# A nanobody against a RelE/ParE family toxin

The surface this nanobody covers is built mostly from strands, with a short stretch of helix and several loops at its margins. It mixes nonpolar side chains with both acidic and basic ones. It belongs to a RelE/ParE family toxin of a type II toxin-antitoxin system from Azospirillaceae.

Target sequence: MEVIFAPAAIADLIAIRNYIGHFNPAAARRMALRLRSATQSLADLPDRGRLRRDGARELVAVHPYVIVYDVTPPRVTILRVWHGAQNRP

Starting nanobody: QVQLVESGGGLVQPGGSLRLSCAASGFISGLLIMGWYRQAPGKQRELVARFFSNGSTLYADSVKGRFTISGDNAKNTVYLQMNSLKPEDTAVYYCNARRESPRRRYTLDNYWGQGTQVTVSS

In silico complex, binder last:
């Protein structure tokens, strides 16, 4: 299955990399790789994330970030990447 | 709330064309995606096309080259131009929108239109 990123998700990833990179550029690079690996895993494992009330899914494999996505075969669309301070529905 | 109003469905012969419209109204700030889904009887609803806030688009493989989604951000409207229609395109077509919730942080809202019937009869 193909994994694609909505513009808002790309902006989220850029913001995360910039935030961490201000304190620790090597940690920012490592986190970016972990987020990319987790999002790419959804190509083979689209049901990995739990189903949300709004019909999207959320994957929490890369603490503290929550990857929000939907599945429209043959594609997975990454909608947002948020910091996991919120209550999950 | 966001309300989605669809128009443009109907009956056409194979090879014909239709243009669907979907106008979004209400509190539309934060719209991320608008798009079209379809559902034929006894089948699951499937994505047809998406229009993202930056103007980029995505299509189901079954409609690539035949259908074109476009948007008018000034009118908060998306259009689906459907050309070279086939009997297998017969379905109810639903407009869909996703938005950042204005009321709860880290929440998406998901809205559906009422649907418009497209029938391609041979």
């Amino acid at each position: 299955m193909e994994v694609i990123f909505a513009p808002a998700a790309i902006a989220d990833l850029i913001a995360i990399r910039n935030y961490i990179g201000h304190f620790n550029p090597a940690a920012a690079r490592r986190m970016a790789l972990r987020l990319r690996s987790a999002t790419q895993s959804l190509a083979d494992l689209p049901d990995r994330g739990r189903l949300r009330r709004d019909g999207a899914r959320e994957l929490v494999a890369v603490h503290p970030y929550v990857i929000v996505y939907d599945v429209t075969p043959p594609r997975v669309t990454i909608l947002r990447v948020w910091h996991g301070a919120q209550n999950r529905p | 709330q966001v309300q989605l109003v669809e128009s443009g469905g109907g009956l056409v012969q194979p090879g014909g064309s239709l243009r669907l419209s979907c106008a979004a109204s209400g509190f539309i700030s934060g719209l991320l995606i608008m798009g079209w889904y379809r559902q034929a009887p006894g089948k699951q609803r499937e994505l047809v096309a998406r229009f993202f806030s930056n103007g980029s688009t995505l299509y189901a493989d079954s409609v690539k080259g035949r259908f074109t989604i476009s948007g008018d951000n000034a009118k908060n409207t998306v259009y689906l131009q459907m050309n070279s229609l086939k009997p297998e395109d017969t379905a109810v077509y639903y407009c869909n929108a996703r938005r950042e919730s204005p009321r709860r942080r880290y929440t998406l809202d998901n809205y559906w239109g009422q649907g418009t019937q497209v029938t391609v009869s041979s």

All structures and binding effects described here are predicted by computation, not measured. Residues are numbered sequentially along each chain, not by an antibody scheme. Every substitution is in the binder, and each variant is compared with the current lead, initially the starting nanobody.

## Arg50→Val + Arg104→His

Arg50 in CDR2 forms a salt bridge with target Asp70 and a hydrogen bond to Thr77, while Arg104 in CDR3 has no stable contact. Predicted affinity is far lower, and the variant cannot be placed reliably on the toxin. Valine can make neither polar interaction, which makes position 50 the likelier cause, although the two substitutions are not separated.

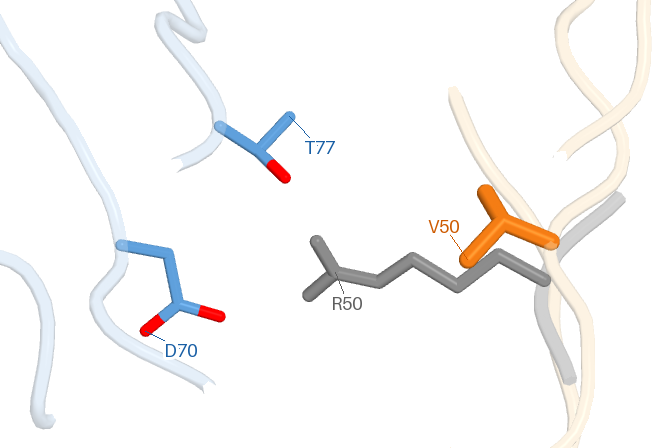
Arg50→Val near target Asp70 and Thr77, with the old side chain in gray, the new one in orange and target residues in blue. Here and below, any dashes link polar atoms that lie close in one sampled model; a bond that most other predictions lack is treated as absent in the text.

## Phe52→His + Asn110→Glu

Phe52 in CDR2 rests against target Ala6, Pro7 and Thr77, and Asn110 in CDR3 hydrogen-bonds to the backbone of target Asp54. This variant is a much poorer predicted binder, with no dependable binding geometry. Histidine may be too polar for its patch, or glutamate may be repelled by the aspartate.

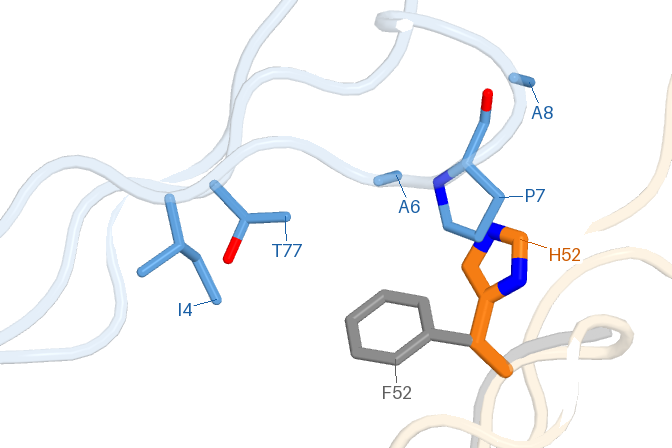
Phe52→His, overlaid on the earlier design's pose, with target Ile4, Ala6, Pro7, Ala8 and Thr77.

## Ser56→Ile

Ser56 in CDR2 only grazes target Pro7. Replacing it is predicted to be very harmful. Isoleucine finds no lasting partner, and binder Arg98 and Leu108 both lose their packing on target Leu79. A branched side chain may disturb the loop and shift the binder, but the contacts do not establish this.

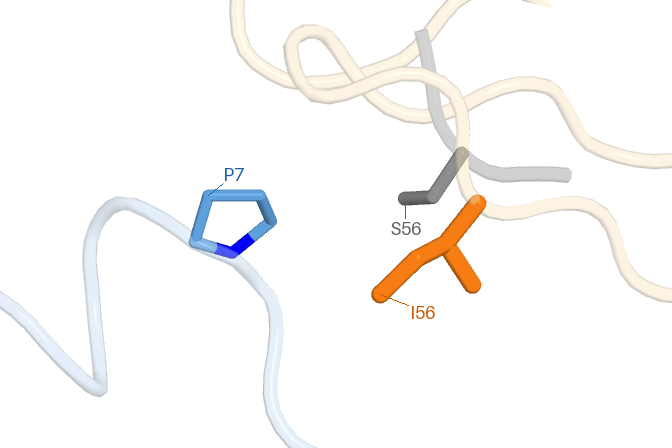
Ser56→Ile beside target Pro7.

## Thr107→Gly + Leu108→Phe

In CDR3, Thr107 brushes target Arg52 and Trp82, while Leu108 lies against Leu79 and Trp82. The pair comes out far behind in the prediction, and no convincing complex forms. Glycine could loosen the loop, and phenylalanine could be too bulky for the space that leucine fills.

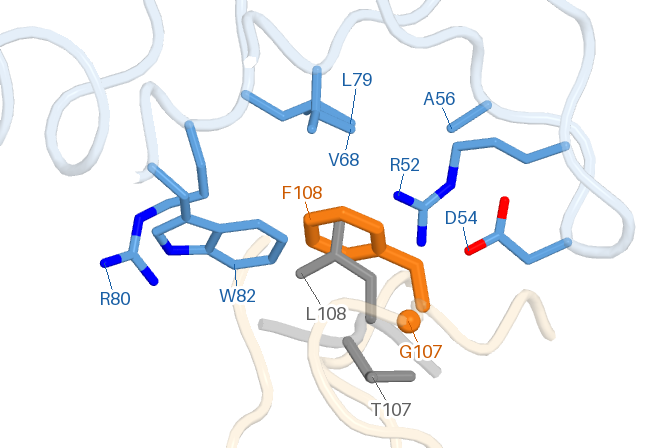
Thr107→Gly + Leu108→Phe with target Arg52, Asp54, Ala56, Val68, Leu79, Arg80 and Trp82.

## Glu100→Asp

Glu100 in CDR3 forms a salt bridge with target Arg80. Predicted binding is improved, and the variant becomes the current lead. Aspartate keeps the same bridge with one methylene fewer. A less flexible side chain might cost less to order, though the contacts themselves show no reason for the gain.

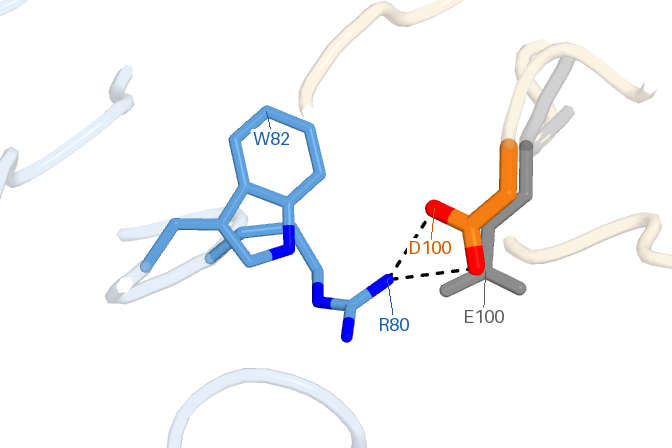
Glu100→Asp near target Arg80 and Trp82.

## Ser56→Glu + Leu58→Val

Ser56 sits at the edge of target Pro7, and Leu58, also in CDR2, packs against Ile4 and Arg75. Predicted affinity is much lower. Valine keeps both of leucine's partners, glutamate makes no stable contact, and binder Asn110 loses its hydrogen bond to target Asp54. Together with the isoleucine result, this suggests that position 56 has trouble accepting larger residues, though valine may contribute.

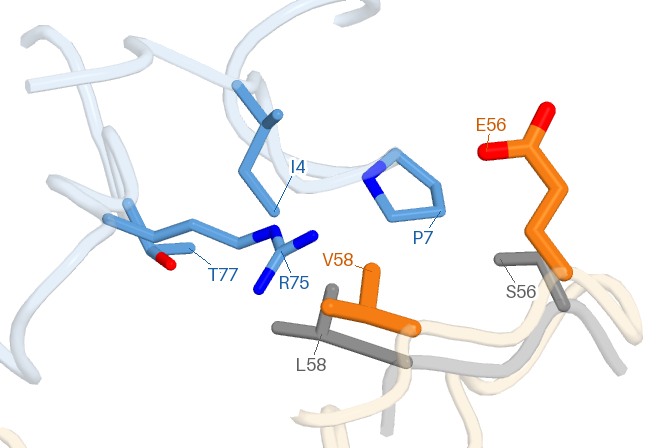
Ser56→Glu + Leu58→Val with target Ile4, Pro7, Arg75 and Thr77.

## Arg98→Asn

Arg98 in CDR3 hydrogen-bonds to the backbone of target Asp54, pairs with Asp70 and lies against Leu79. This single substitution gives a far poorer predicted binder that has no well-defined position on the target. Short, neutral asparagine probably cannot replace a long cationic side chain that reaches three partners.

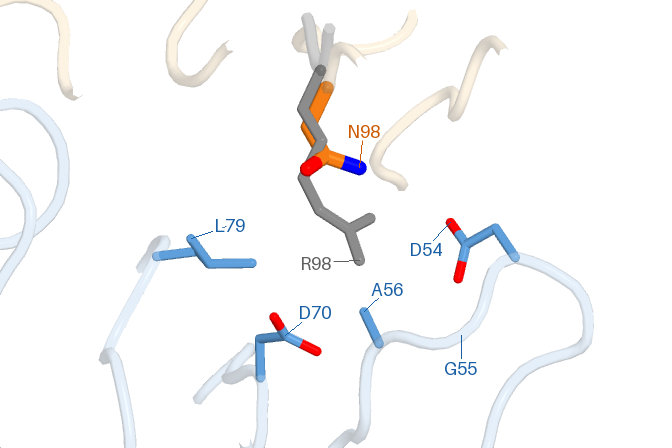
Arg98→Asn with target Asp54, Gly55, Ala56, Asp70 and Leu79.

## Phe52→Glu + Tyr59→Ala

Phe52 covers target Ala6, Pro7 and Thr77, while Tyr59 in CDR2 makes a backbone hydrogen bond to Arg75. Predicted binding is sharply reduced, and the docking becomes uncertain. Alanine retains the backbone groups, so suspicion falls mainly on placing a charge against a largely nonpolar patch.

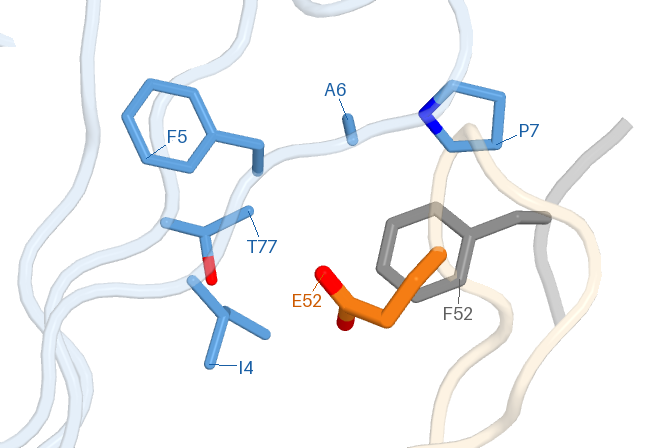
Phe52→Glu, superimposed on the earlier design's pose, with target Ile4, Phe5, Ala6, Pro7 and Thr77.

## Ile33→Phe

Ile33 in CDR1 makes only slight contact with target Leu79. The variant comes out ahead in the prediction and takes over as the current lead.

The ring touches target Asp70 and Leu79 only lightly, but CDR3 rearranges. Binder Tyr106 and Leu108 gain backbone hydrogen bonds to target Arg52 and Asp54, respectively. Binder Arg98 loses its Asp70 bridge and Leu79 packing, and Asn110 loses its hydrogen bond. The benefit may therefore be indirect, through the seating of CDR3.

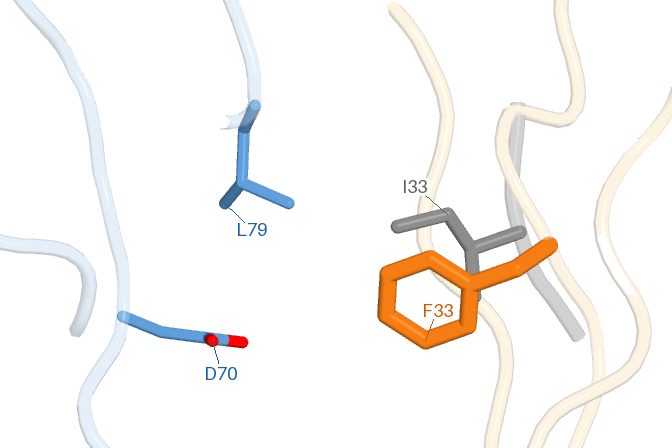
Ile33→Phe near target Asp70 and Leu79.

## Tyr59→Leu

Tyr59 meets target Arg75 through a backbone hydrogen bond. The substitution is predicted to be harmless, and the current lead stays. Leucine only skims Arg75, so neither the ring nor that bond seems essential.

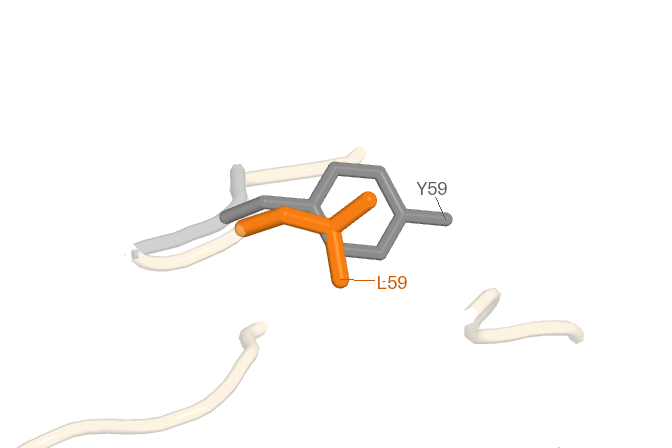
Tyr59→Leu, with no target residue close enough to be drawn.

## Asn54→Asp

Binder Asn54 in CDR2 leans on target Pro7. Predicted binding is essentially unchanged, so the substitution is not kept. Aspartate preserves the contact, and binder Phe33 now packs against target Leu79. Shape probably matters more here than charge.

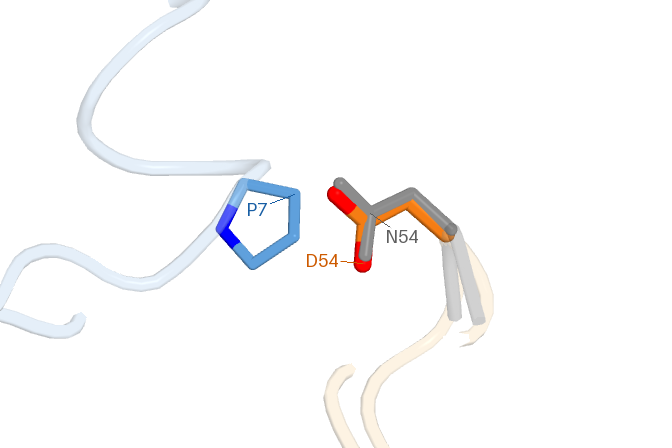
Binder Asn54→Asp beside target Pro7.

## Leu58→Met + Thr107→Asp

Leu58 packs against target Ile4 and Arg75, and Thr107 lightly touches Arg52, Asp54 and Trp82. The variant comes out level in the prediction and is set aside.

Methionine keeps leucine's partners. Aspartate forms salt bridges with target Arg52 and Arg53 but also approaches the like-charged Asp54. Binder Arg98 gains a bridge to that Asp54 and Tyr106 packs against target Asn87, while Leu108 loses its backbone hydrogen bond. The gains and losses plausibly cancel.

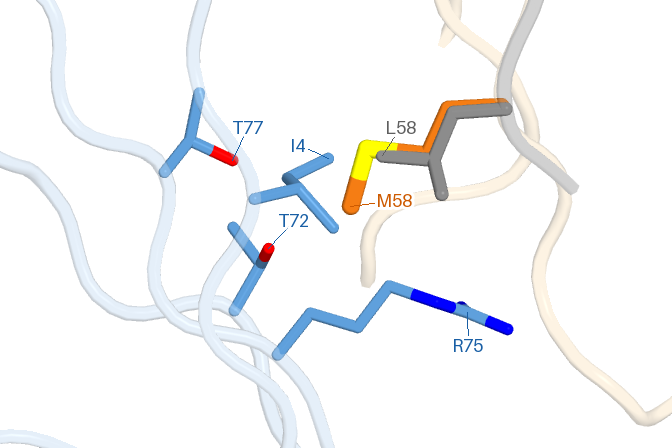
Leu58→Met with target Ile4, Thr72, Arg75 and Thr77.

## Arg50→Thr + Leu108→Pro

Arg50 engages target Asp70 and Thr77. Leu108 packs against Leu79 and Trp82 and makes a backbone hydrogen bond to Asp54. Predicted affinity is far lower.

Threonine has no consistent contact, and proline, which lacks a backbone NH, only skims its surroundings. Binder Phe33 and Arg98 gain contacts, but Leu47, Phe52 and Tyr106 each lose one. Either substitution could account for the drop.

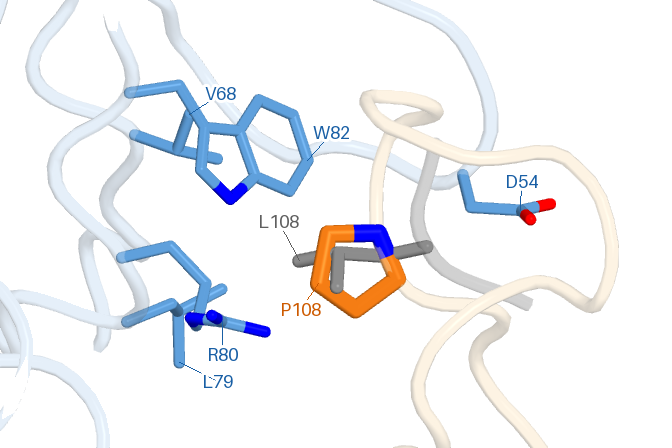
Leu108→Pro with target Asp54, Val68, Leu79, Arg80 and Trp82.

## Leu58→Asp + Thr107→Ser

Leu58 lies against target Ile4 and Arg75, while Thr107 stays at the fringe of Arg52, Asp54 and Trp82. The result is a better predicted binder and the new current lead.

Asp58 forms a salt bridge with target Arg75, and serine keeps threonine's light contacts. Binder Arg98 recovers its bridge to target Asp70, while Arg50 gives up its own, packs against Thr77 and nears the like-charged Arg75. Binder Leu47 and Phe52 lose packing on target Thr72 and Thr77, respectively. The new charge pair is the likeliest source of the gain, although it is not tested alone.

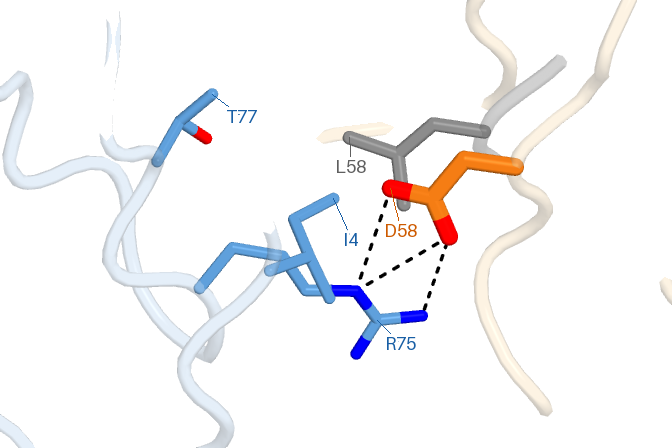
Leu58→Asp with target Ile4, Arg75 and Thr77.

## Asn110→Gln

By now Asn110 only brushes target Asp54. Predicted affinity is about the same, and asparagine stays. Glutamine grazes target Asp70 instead, apparently trading one marginal contact for another.

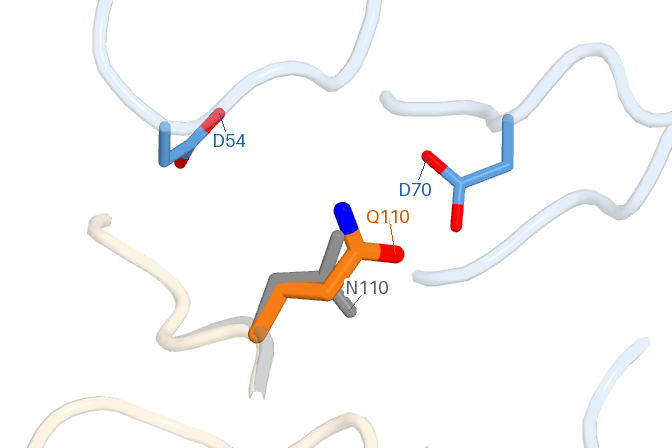
Asn110→Gln near target Asp54 and Asp70.

## Asp58→Ser + Arg99→Gln

Asp58 pairs with target Arg75, whereas Arg99 in CDR3 has no regular target partner. Predicted binding is reduced. Serine loses the bridge and just reaches target Ile4, glutamine makes no stable contact, and packing shifts around binder Leu32, Phe33, Leu47 and Arg50. This supports a role for the charge at 58, though an indirect effect of position 99 remains possible.

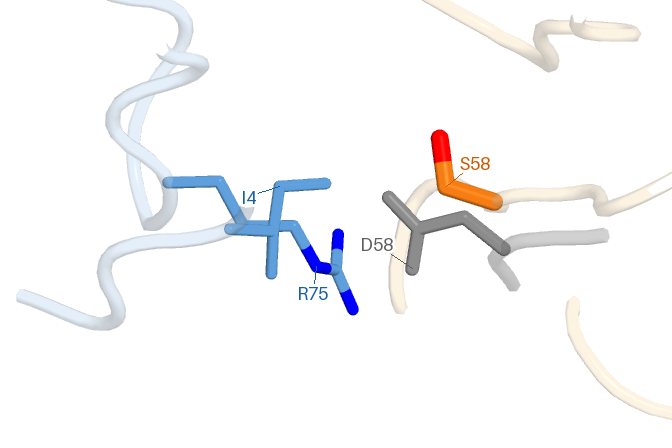
Asp58→Ser with target Ile4 and Arg75.

## Phe33→Ile

Phe33 lightly touches target Asp70, Thr77 and Leu79. Restoring isoleucine is predicted to be harmless, and the current lead keeps phenylalanine. Isoleucine packs against target Leu79, while binder Leu32 loses that contact and Leu108 loses its packing on target Asp54. The ring's earlier advantage seems to depend on the surrounding sequence.

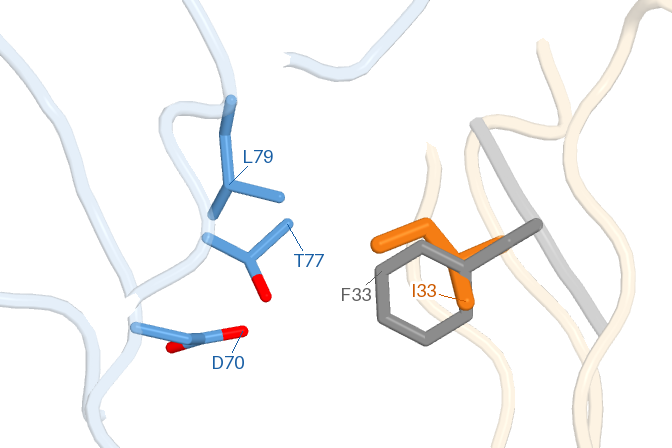
Phe33→Ile with target Asp70, Thr77 and Leu79.

## Leu32→Val + Phe52→Tyr

Leu32 in CDR1 rests on target Leu79, and Phe52 now covers Ile4, Ala6 and Pro7. The pair falls far behind in the prediction.

Valine only grazes target Ala6 and Leu79, and tyrosine keeps Ala6 and Pro7 but loses Ile4. Binder Arg50 and Leu108 also lose some packing, while Arg98 gains some on target Asp70. Both a shortened side chain and a hydroxyl on a nonpolar patch are plausible causes.

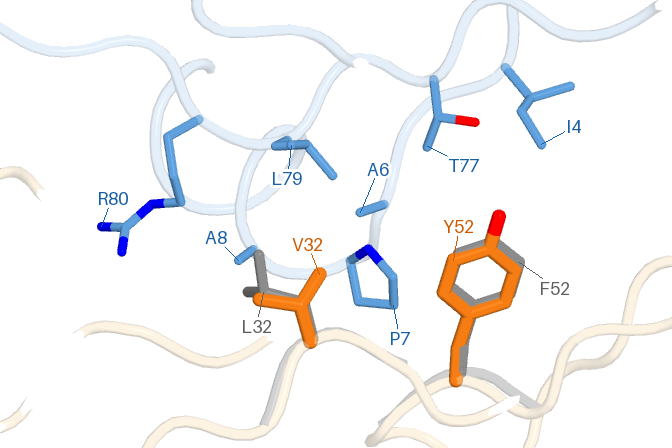
Leu32→Val + Phe52→Tyr with target Ile4, Ala6, Pro7, Ala8, Thr77, Leu79 and Arg80.

## Asp100→Glu

Asp100 holds the salt bridge to target Arg80. Predicted binding is unchanged with glutamate, so aspartate stays. The bridge persists, suggesting that either acid serves in this background despite the earlier preference.

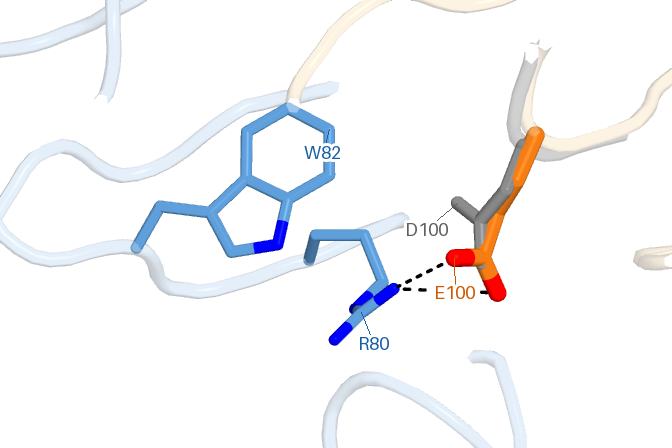
Asp100→Glu near target Arg80 and Trp82.

## The resulting design

The best design carries Ile33→Phe + Leu58→Asp + Thr107→Ser + Glu100→Asp. It is a far better predicted binder than the starting nanobody, and its interface is modelled with confidence.

Final nanobody: QVQLVESGGGLVQPGGSLRLSCAASGFISGLLFMGWYRQAPGKQRELVARFFSNGSTDYADSVKGRFTISGDNAKNTVYLQMNSLKPEDTAVYYCNARRDSPRRRYSLDNYWGQGTQVTVSS

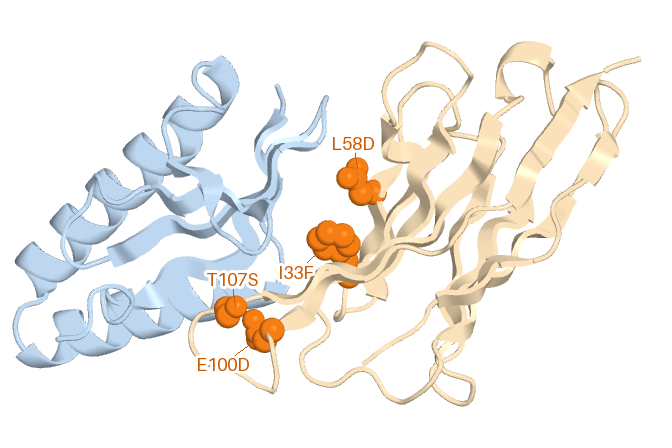
The final complex, with the target in pale blue, the binder in pale orange and side chains that differ from the start as orange spheres.

## What this target wants from a binder

The predictions favor nonpolar side chains over two patches: binder Phe52 on target Ile4, Ala6 and Pro7, and binder Leu32 and Leu108 around target Leu79, with Leu108 also reaching Trp82. Binder Tyr106 adds packing on target Trp82 and Gln86, and backbone hydrogen bonds from positions 106 and 108 tie CDR3 to target Arg52 and Asp54.

They also favor complementary charges: an aspartate at binder position 58 for target Arg75, either acid at 100 for target Arg80, and arginine at 98 reaching target Asp54, Asp70 and Leu79. Binder Arg50, which hydrogen-bonds to target Thr77, is best retained.

Binder positions 33, 54, 59, 107 and 110 tolerate some variation. The predictions argue against replacing Arg98 with a short neutral residue or enlarging Ser56. They also discourage more polar residues at 52, short ones at 50, and phenylalanine or proline at 108, although those changes appear only in pairs.